Q: The target is a DUF3055 domain-containing protein from Bacillaceae.

Target sequence: MDIHFLSDVTEQAEVRYISMHTETRRYDVAVLTSPRLEEKNEVVFIDLQGPRYTKINKNHIEDSEYLAHAFNVNEYESDEIYEILNQILNN

Starting minibinder sequence: GLSLDPGGTLTVDTKNMTKEEIAAAFTEIRRAVLAGVKRVIFKFSDGSTSVPDVRGFEPEDRPLALEALAIVEPFILRRVERAEEAAEAQQ

Backbone model:
Amino acid sequence: MDIHFLSDVTEQAEVRYISMHTETRRYDVAVLTSPRLEEKNEVVFIDLQGPRYTKINKNHIEDSEYLAHAFNVNEYESDEIYEILNQILNN
Amino acid sequence: GLSLDPGGTLTVDTKNMTKEEIAAAFTEIRRAVLAGVKRVIFKFSDGSTSVPDVRGFEPEDRPLALEALAIVEPFILRRVERAEEAAEAQQ
């Protein structure tokens, strides 16, 4: 049997596992990155306690409506998520 | 049981599923993610839910959504066990 590859790509992904406490609660998260996501200025944010995940465009994290929609939460909750993302992504 | 609605949400109601059926469901979930399902919702016996959000993944990025799903899979299975234990304790 002859096999014809139309595409054959190997790509490495990096996962950061982060546990933290805020003044209110504990968070256990994972951040998944790859070269393709980095080119788009994106990450996959994973809430291990949900669990749930979504792809986040780093250019829009200061927009509370963007985060509220992405995480399906209210704007108060999205402000907390912003602070977490900002600290994780800038370190 | 698994159900897919017209809006592209795949719901996995774990209440009446064995561990073997849940494991088989991940095969179907992976297939749906590659086909472009917009959302997966896991429902647990205690009435809680977990939502891996696969919206916004372009076809070339869907393997990364599968990686994120693999990361959360053991946490989903743990949630199934914890929800069943809580339901039994209520009897």

All structures and binding effects here are model predictions, so experiments might show something different.

What does P to A at binder position 52 do?

A: The candidate ranks better and becomes the running best. Like proline, alanine in the binder's fourth strand rests against target Y53. Nearby, binder V51 gains a backbone hydrogen bond with that tyrosine, and binder S50 settles against target P51. Removing proline's constraint may help the strand pair with the target.

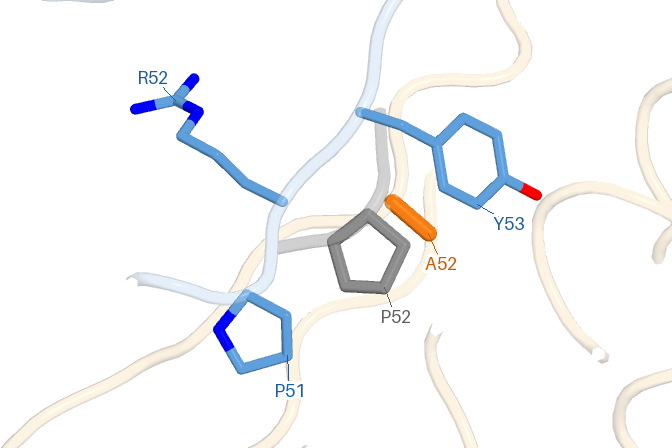
P to A at binder position 52, with the old side chain gray, the new one orange, and target P51, R52 and Y53 blue. These views use one predicted model apiece and draw its polar contacts as dashes; the discussion ignores those that don't recur across predictions.

Q: What about A to V at position 52 together with Q to E at position 90?

A: Computed binding holds about level, so neither is kept. Valine still touches target Y53, and binder L69 joins it there, but binder V51 loses its backbone bond to that residue. Position 90, in the binder's second helix, makes no lasting target contact either way.

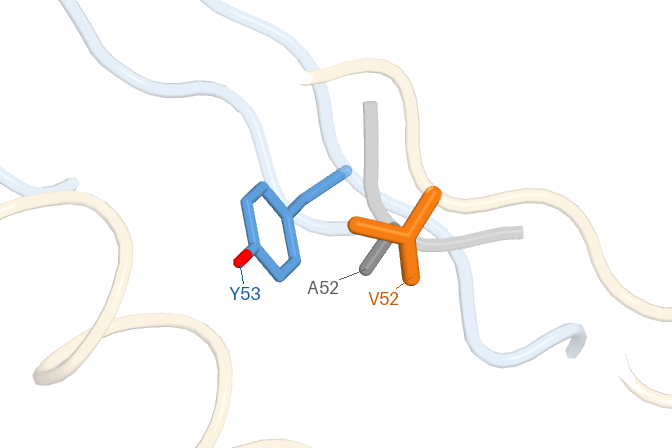
A to V at binder position 52, beside target Y53.

Q: How does A to I at position 68 fare?

A: It ranks far worse than the running best. Alanine in the second helix sits against target Y53, and isoleucine also reaches target V44 and I46. However, binder V51 and D53 lose their backbone pairing with target Y53. The extra bulk probably disturbs the fit of the binder's strand, costing more than the added hydrophobic contact returns.

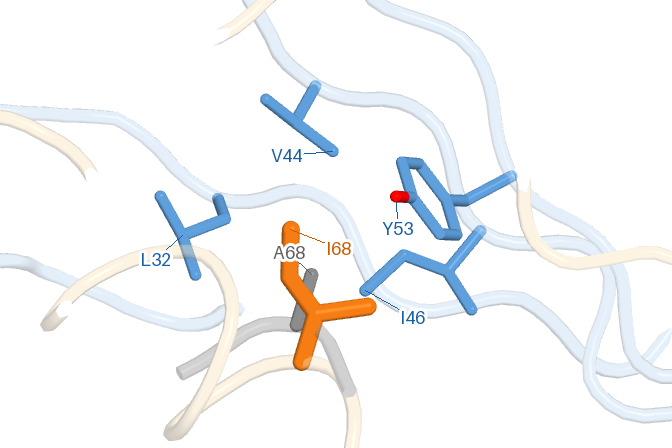
A to I at binder position 68, with target L32, V44, I46 and Y53.

Q: And V to M at position 54, with F to M at position 75?

A: The ranking is about the same, and the running best stands. In the binder's loop, methionine 54 meets target Y53 as valine does. In the second helix, methionine 75 keeps phenylalanine's contact with target P51 but not with L48. Gains elsewhere, including binder A68 against target I46, may compensate.

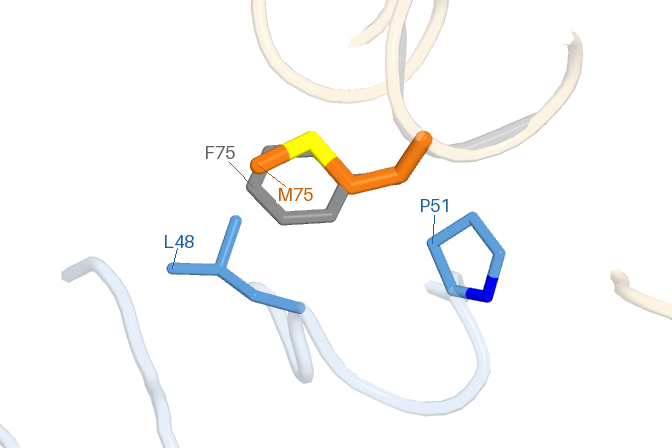
F to M at binder position 75, near target L48 and P51.

Q: What happens with E to Y at position 67?

A: There is little change in computed binding, so glutamate stays. From the second helix it lies against target L32, while tyrosine reaches target V15 as well. Covering more of this hydrophobic surface brings no evident benefit.

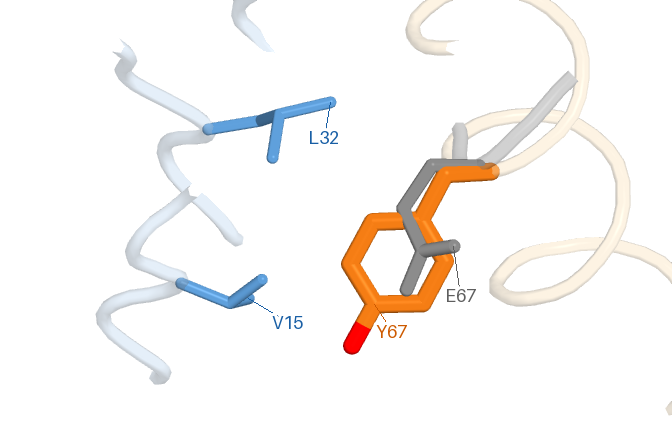
E to Y at binder position 67, with target V15 and L32.

Q: What about S to L at position 50?

A: Computed binding goes down sharply, and the substitution is dropped. Serine in the fourth strand hydrogen bonds to the backbone of target P51. Leucine still touches that proline but has no hydroxyl to offer, and binder V51 and D53 lose their backbone pairing with target Y53. A small polar side chain seems to help hold the strands together.

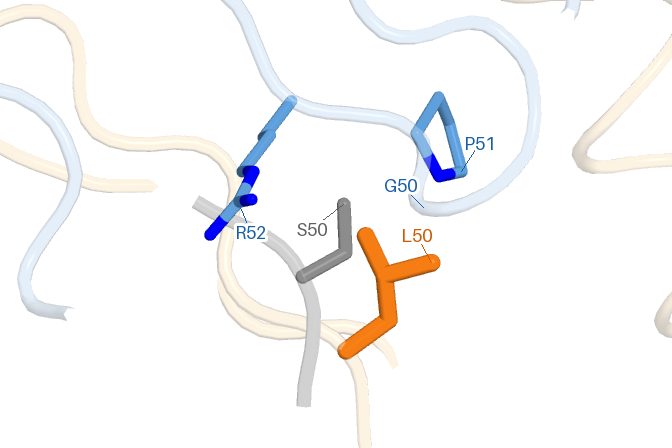
S to L at binder position 50, alongside target G50, P51 and R52.

Q: How does D to L at position 53 compare?

A: This candidate ranks worse, so aspartate remains. In the fourth strand, aspartate pairs its backbone with target Y53 and both touches and hydrogen bonds to target T54. Leucine merely leans on the tyrosine, and binder G56 loses its hydrogen bond to target K55. New contacts from binder V54 to target T54 and A70 apparently cannot replace those polar links.

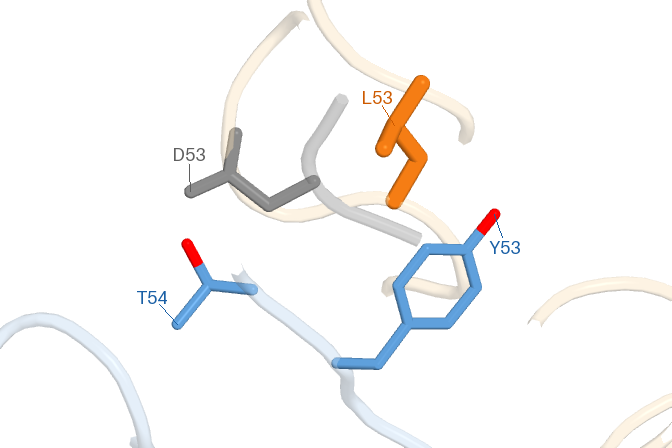
D to L at binder position 53, with target Y53 and T54.

Q: What comes of A to S at position 65 plus L to A at position 69?

A: Computed binding goes down, and neither is carried forward. Both lie in the second helix. Serine keeps alanine's backbone hydrogen bond to target Y53 and adds one from its side chain, while binder position 69 only grazes that tyrosine before and after. Elsewhere, binder D53 loses its hold on target T54. That loss may matter, but the substitutions cannot be judged separately.

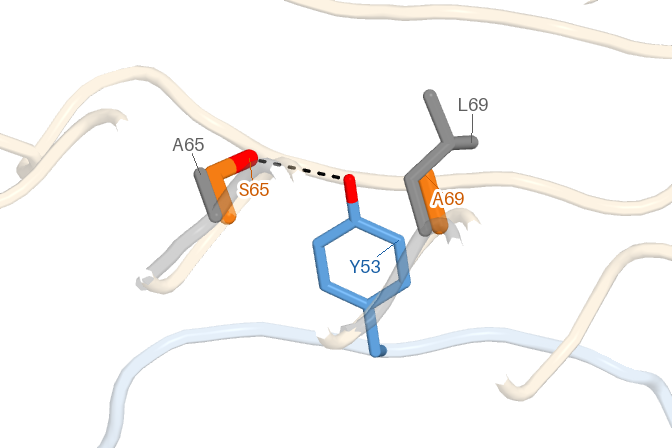
A to S at binder position 65 and L to A at position 69, around target Y53.

Q: And D to Y at position 61?

A: It ranks far worse and is set aside. Aspartate, early in the second helix, forms salt bridges with target R36 and K40. Tyrosine instead lies against target R36, L37 and K40 and hydrogen bonds to the arginine's backbone. This positively charged patch likely favors an opposing charge over a large neutral ring.

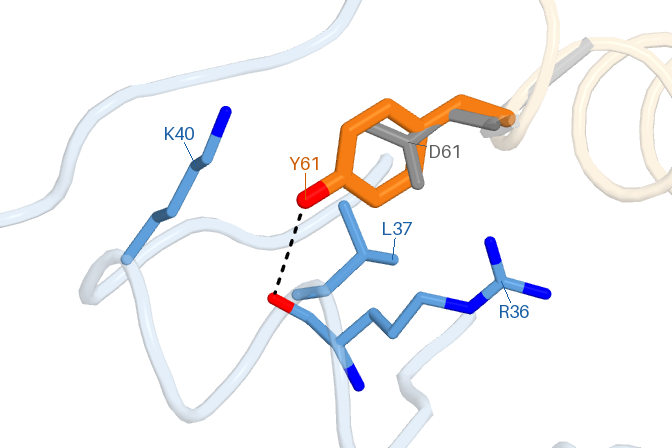
D to Y at binder position 61, with target R36, L37 and K40.

Q: What does V to I at position 72 do?

A: Computed binding goes up, making this the running best, with alanine 52 retained. Both side chains reach from the second helix to target P51 and Y53, and binder A68 now also meets target I46. Isoleucine's extra carbon may fill the space against the proline and tyrosine rings more snugly.

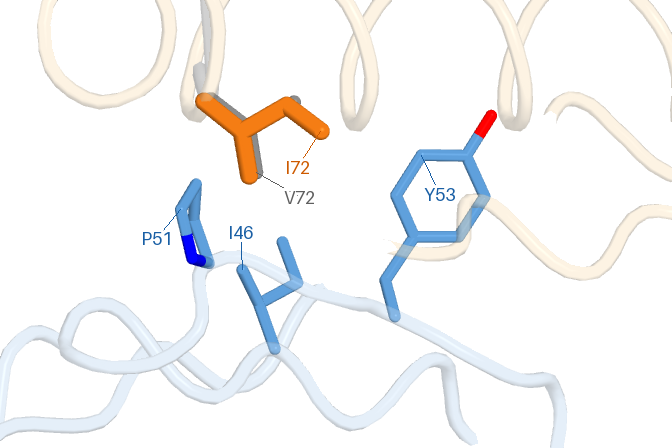
V to I at binder position 72, with target I46, P51 and Y53.

Q: How about F to Y at position 75?

A: The candidate ranks about level with the running best, which keeps phenylalanine. Either ring at this helix position covers target L48 and P51, and the added hydroxyl finds no hydrogen bond partner on the target.

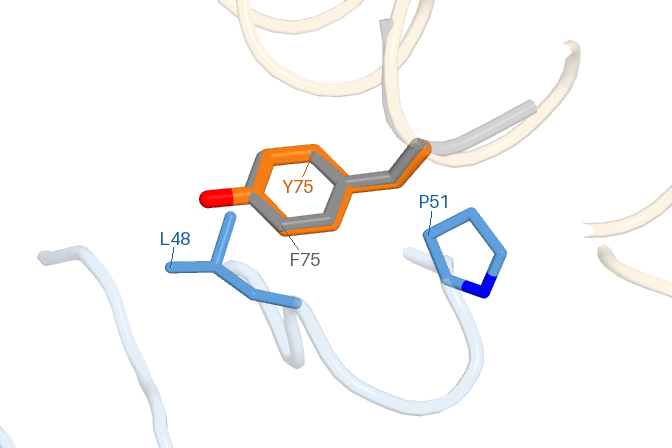
F to Y at binder position 75, beside target L48 and P51.

Q: What follows from A to E at position 52?

A: Computed binding goes down steeply, so alanine stays. Glutamate still contacts target Y53 and even hydrogen bonds to its backbone, but binder V51 and D53 lose their own backbone pairing with that residue. The charged side chain may be competing for the target edge that the binder's strand needs.

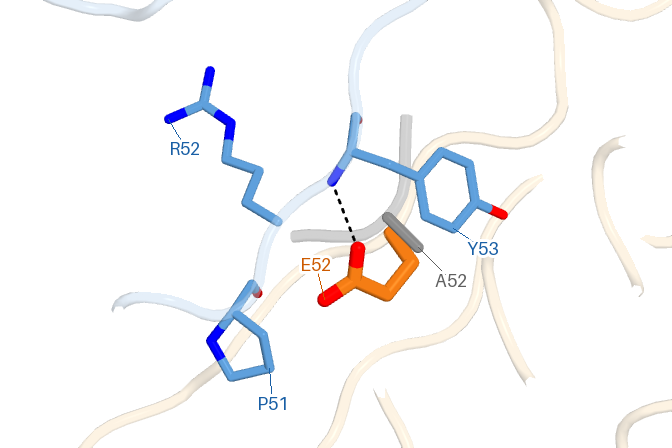
A to E at binder position 52, with target P51, R52 and Y53.

Q: And R to S at position 55?

A: The ranking hardly moves, and arginine is retained. From the binder's loop it only brushes target H69, while serine has no persistent target contact. So light a contact appears to contribute little.

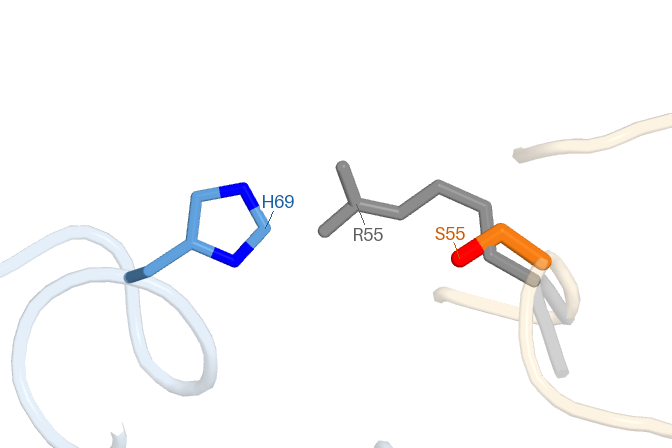
R to S at binder position 55, near target H69.

Q: What about L to S at position 69?

A: Computed binding is essentially unchanged, as is the running best. Leucine in the second helix scarcely reaches target Y53, whereas serine hydrogen bonds to it, and binder D61 gains a salt bridge with target K55. Polar groups must give up water to make such bonds, which may cancel the benefit.

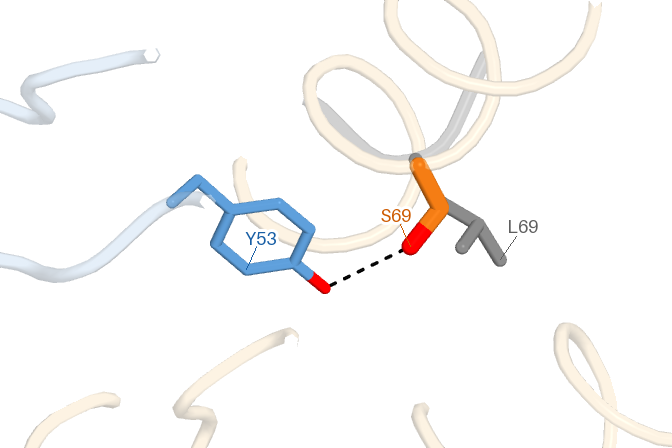
L to S at binder position 69, beside target Y53.

Q: How do F to W at position 44 and D to E at position 61 fare together?

A: The pair ranks better, and both enter the running best. Position 44, in the binder's third strand, has no stable target contact with either ring. At binder position 61, glutamate keeps the salt bridge to target K40 and trades target R36 for K55, though it comes near the like charge of target E42. Binder S50 and V51 also gain hydrogen bonds to the backbone of target G50 and P51, respectively. The longer acid may suit the lysines, or tryptophan may adjust the binder internally, so neither gets sole credit.

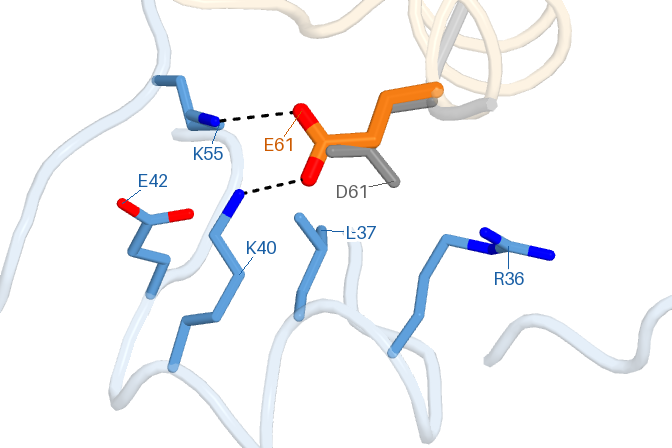
D to E at binder position 61, with target R36, L37, K40, E42 and K55.

Q: What does A to P at position 52 do in this setting?

A: Restoring the starting residue ranks worse, so alanine is kept. Both touch target Y53, and the only contact lost is between binder L64 and target R36. Proline may suit the strand less well, but the backbone pairing survives here and the contacts do not clearly explain the drop.

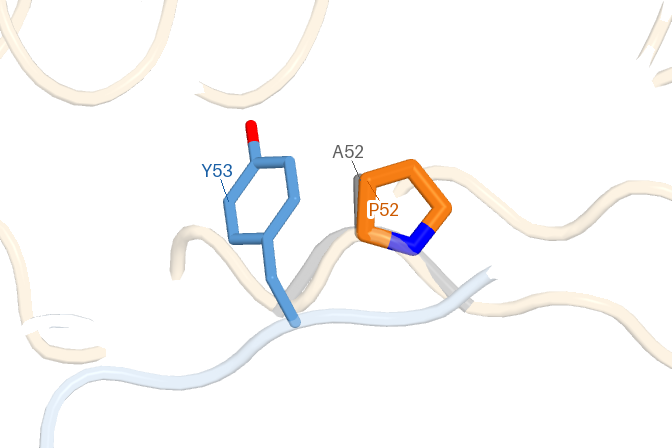
A to P at binder position 52, next to target Y53.

Q: And I to V at position 71?

A: It ranks about the same, leaving isoleucine in place. Isoleucine in the second helix contacts target V15 and I46, and valine touches those and target Y17 too. This hydrophobic patch seems to accept either branched side chain.

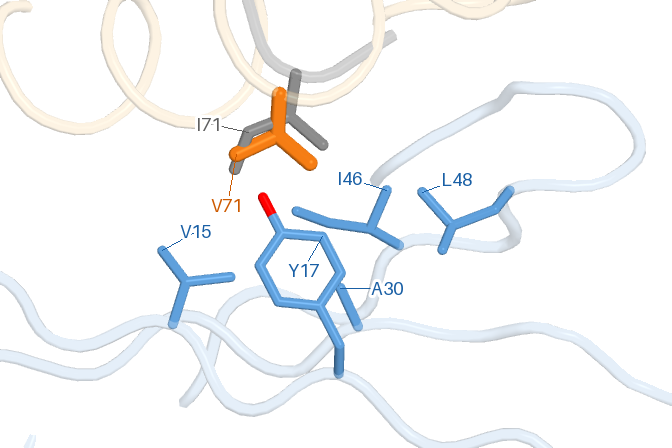
I to V at binder position 71, with target V15, Y17, A30, I46 and L48.

Q: Which design is best overall?

A: It carries F to W at position 44, P to A at position 52, D to E at position 61 and V to I at position 72. It ranks far better than the start, and its interface is predicted with confidence.

Final sequence: GLSLDPGGTLTVDTKNMTKEEIAAAFTEIRRAVLAGVKRVIFKWSDGSTSVADVRGFEPEERPLALEALAIIEPFILRRVERAEEAAEAQQ

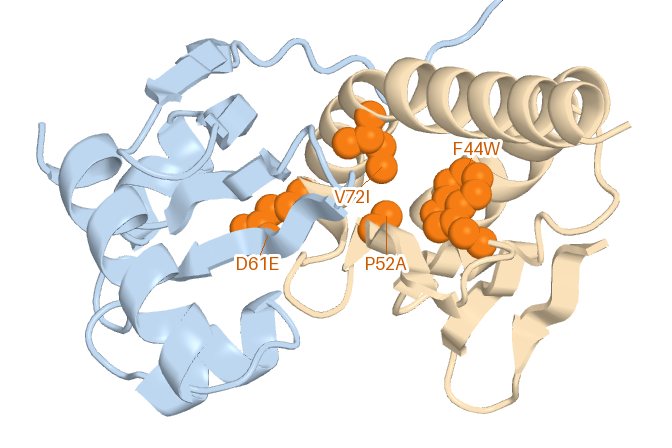
The whole final complex, with the target pale blue, the binder pale orange, and side chains that differ from the start as orange spheres.

Q: What does this target want from a binder?

A: The predictions favor a strand at binder positions 50 to 53 that pairs with the backbone of target P51 and Y53. Serine suits binder position 50, alanine suits 52, with valine apparently tolerated, and aspartate at 53 engages target T54. Every candidate that loses the backbone pairing between binder position 53 and target Y53 ranks worse.

They also favor a closely fitted hydrophobic face. Binder F57 lies against target V44, Y53 and K55, while the helix presents a small alanine at 68 and isoleucine at 72 to target Y53. Binder position 71 accepts isoleucine or valine, and 75 accepts phenylalanine or tyrosine. An acidic side chain at binder position 61 complements the basic patch around target K40.

On the binder, the predictions argue against leucine at 50 or 53, proline or glutamate at 52, tyrosine at 61 and isoleucine at 68. Extra contacts alone often leave computed binding flat, and those gained at the expense of strand pairing or charge matching tend to lower it.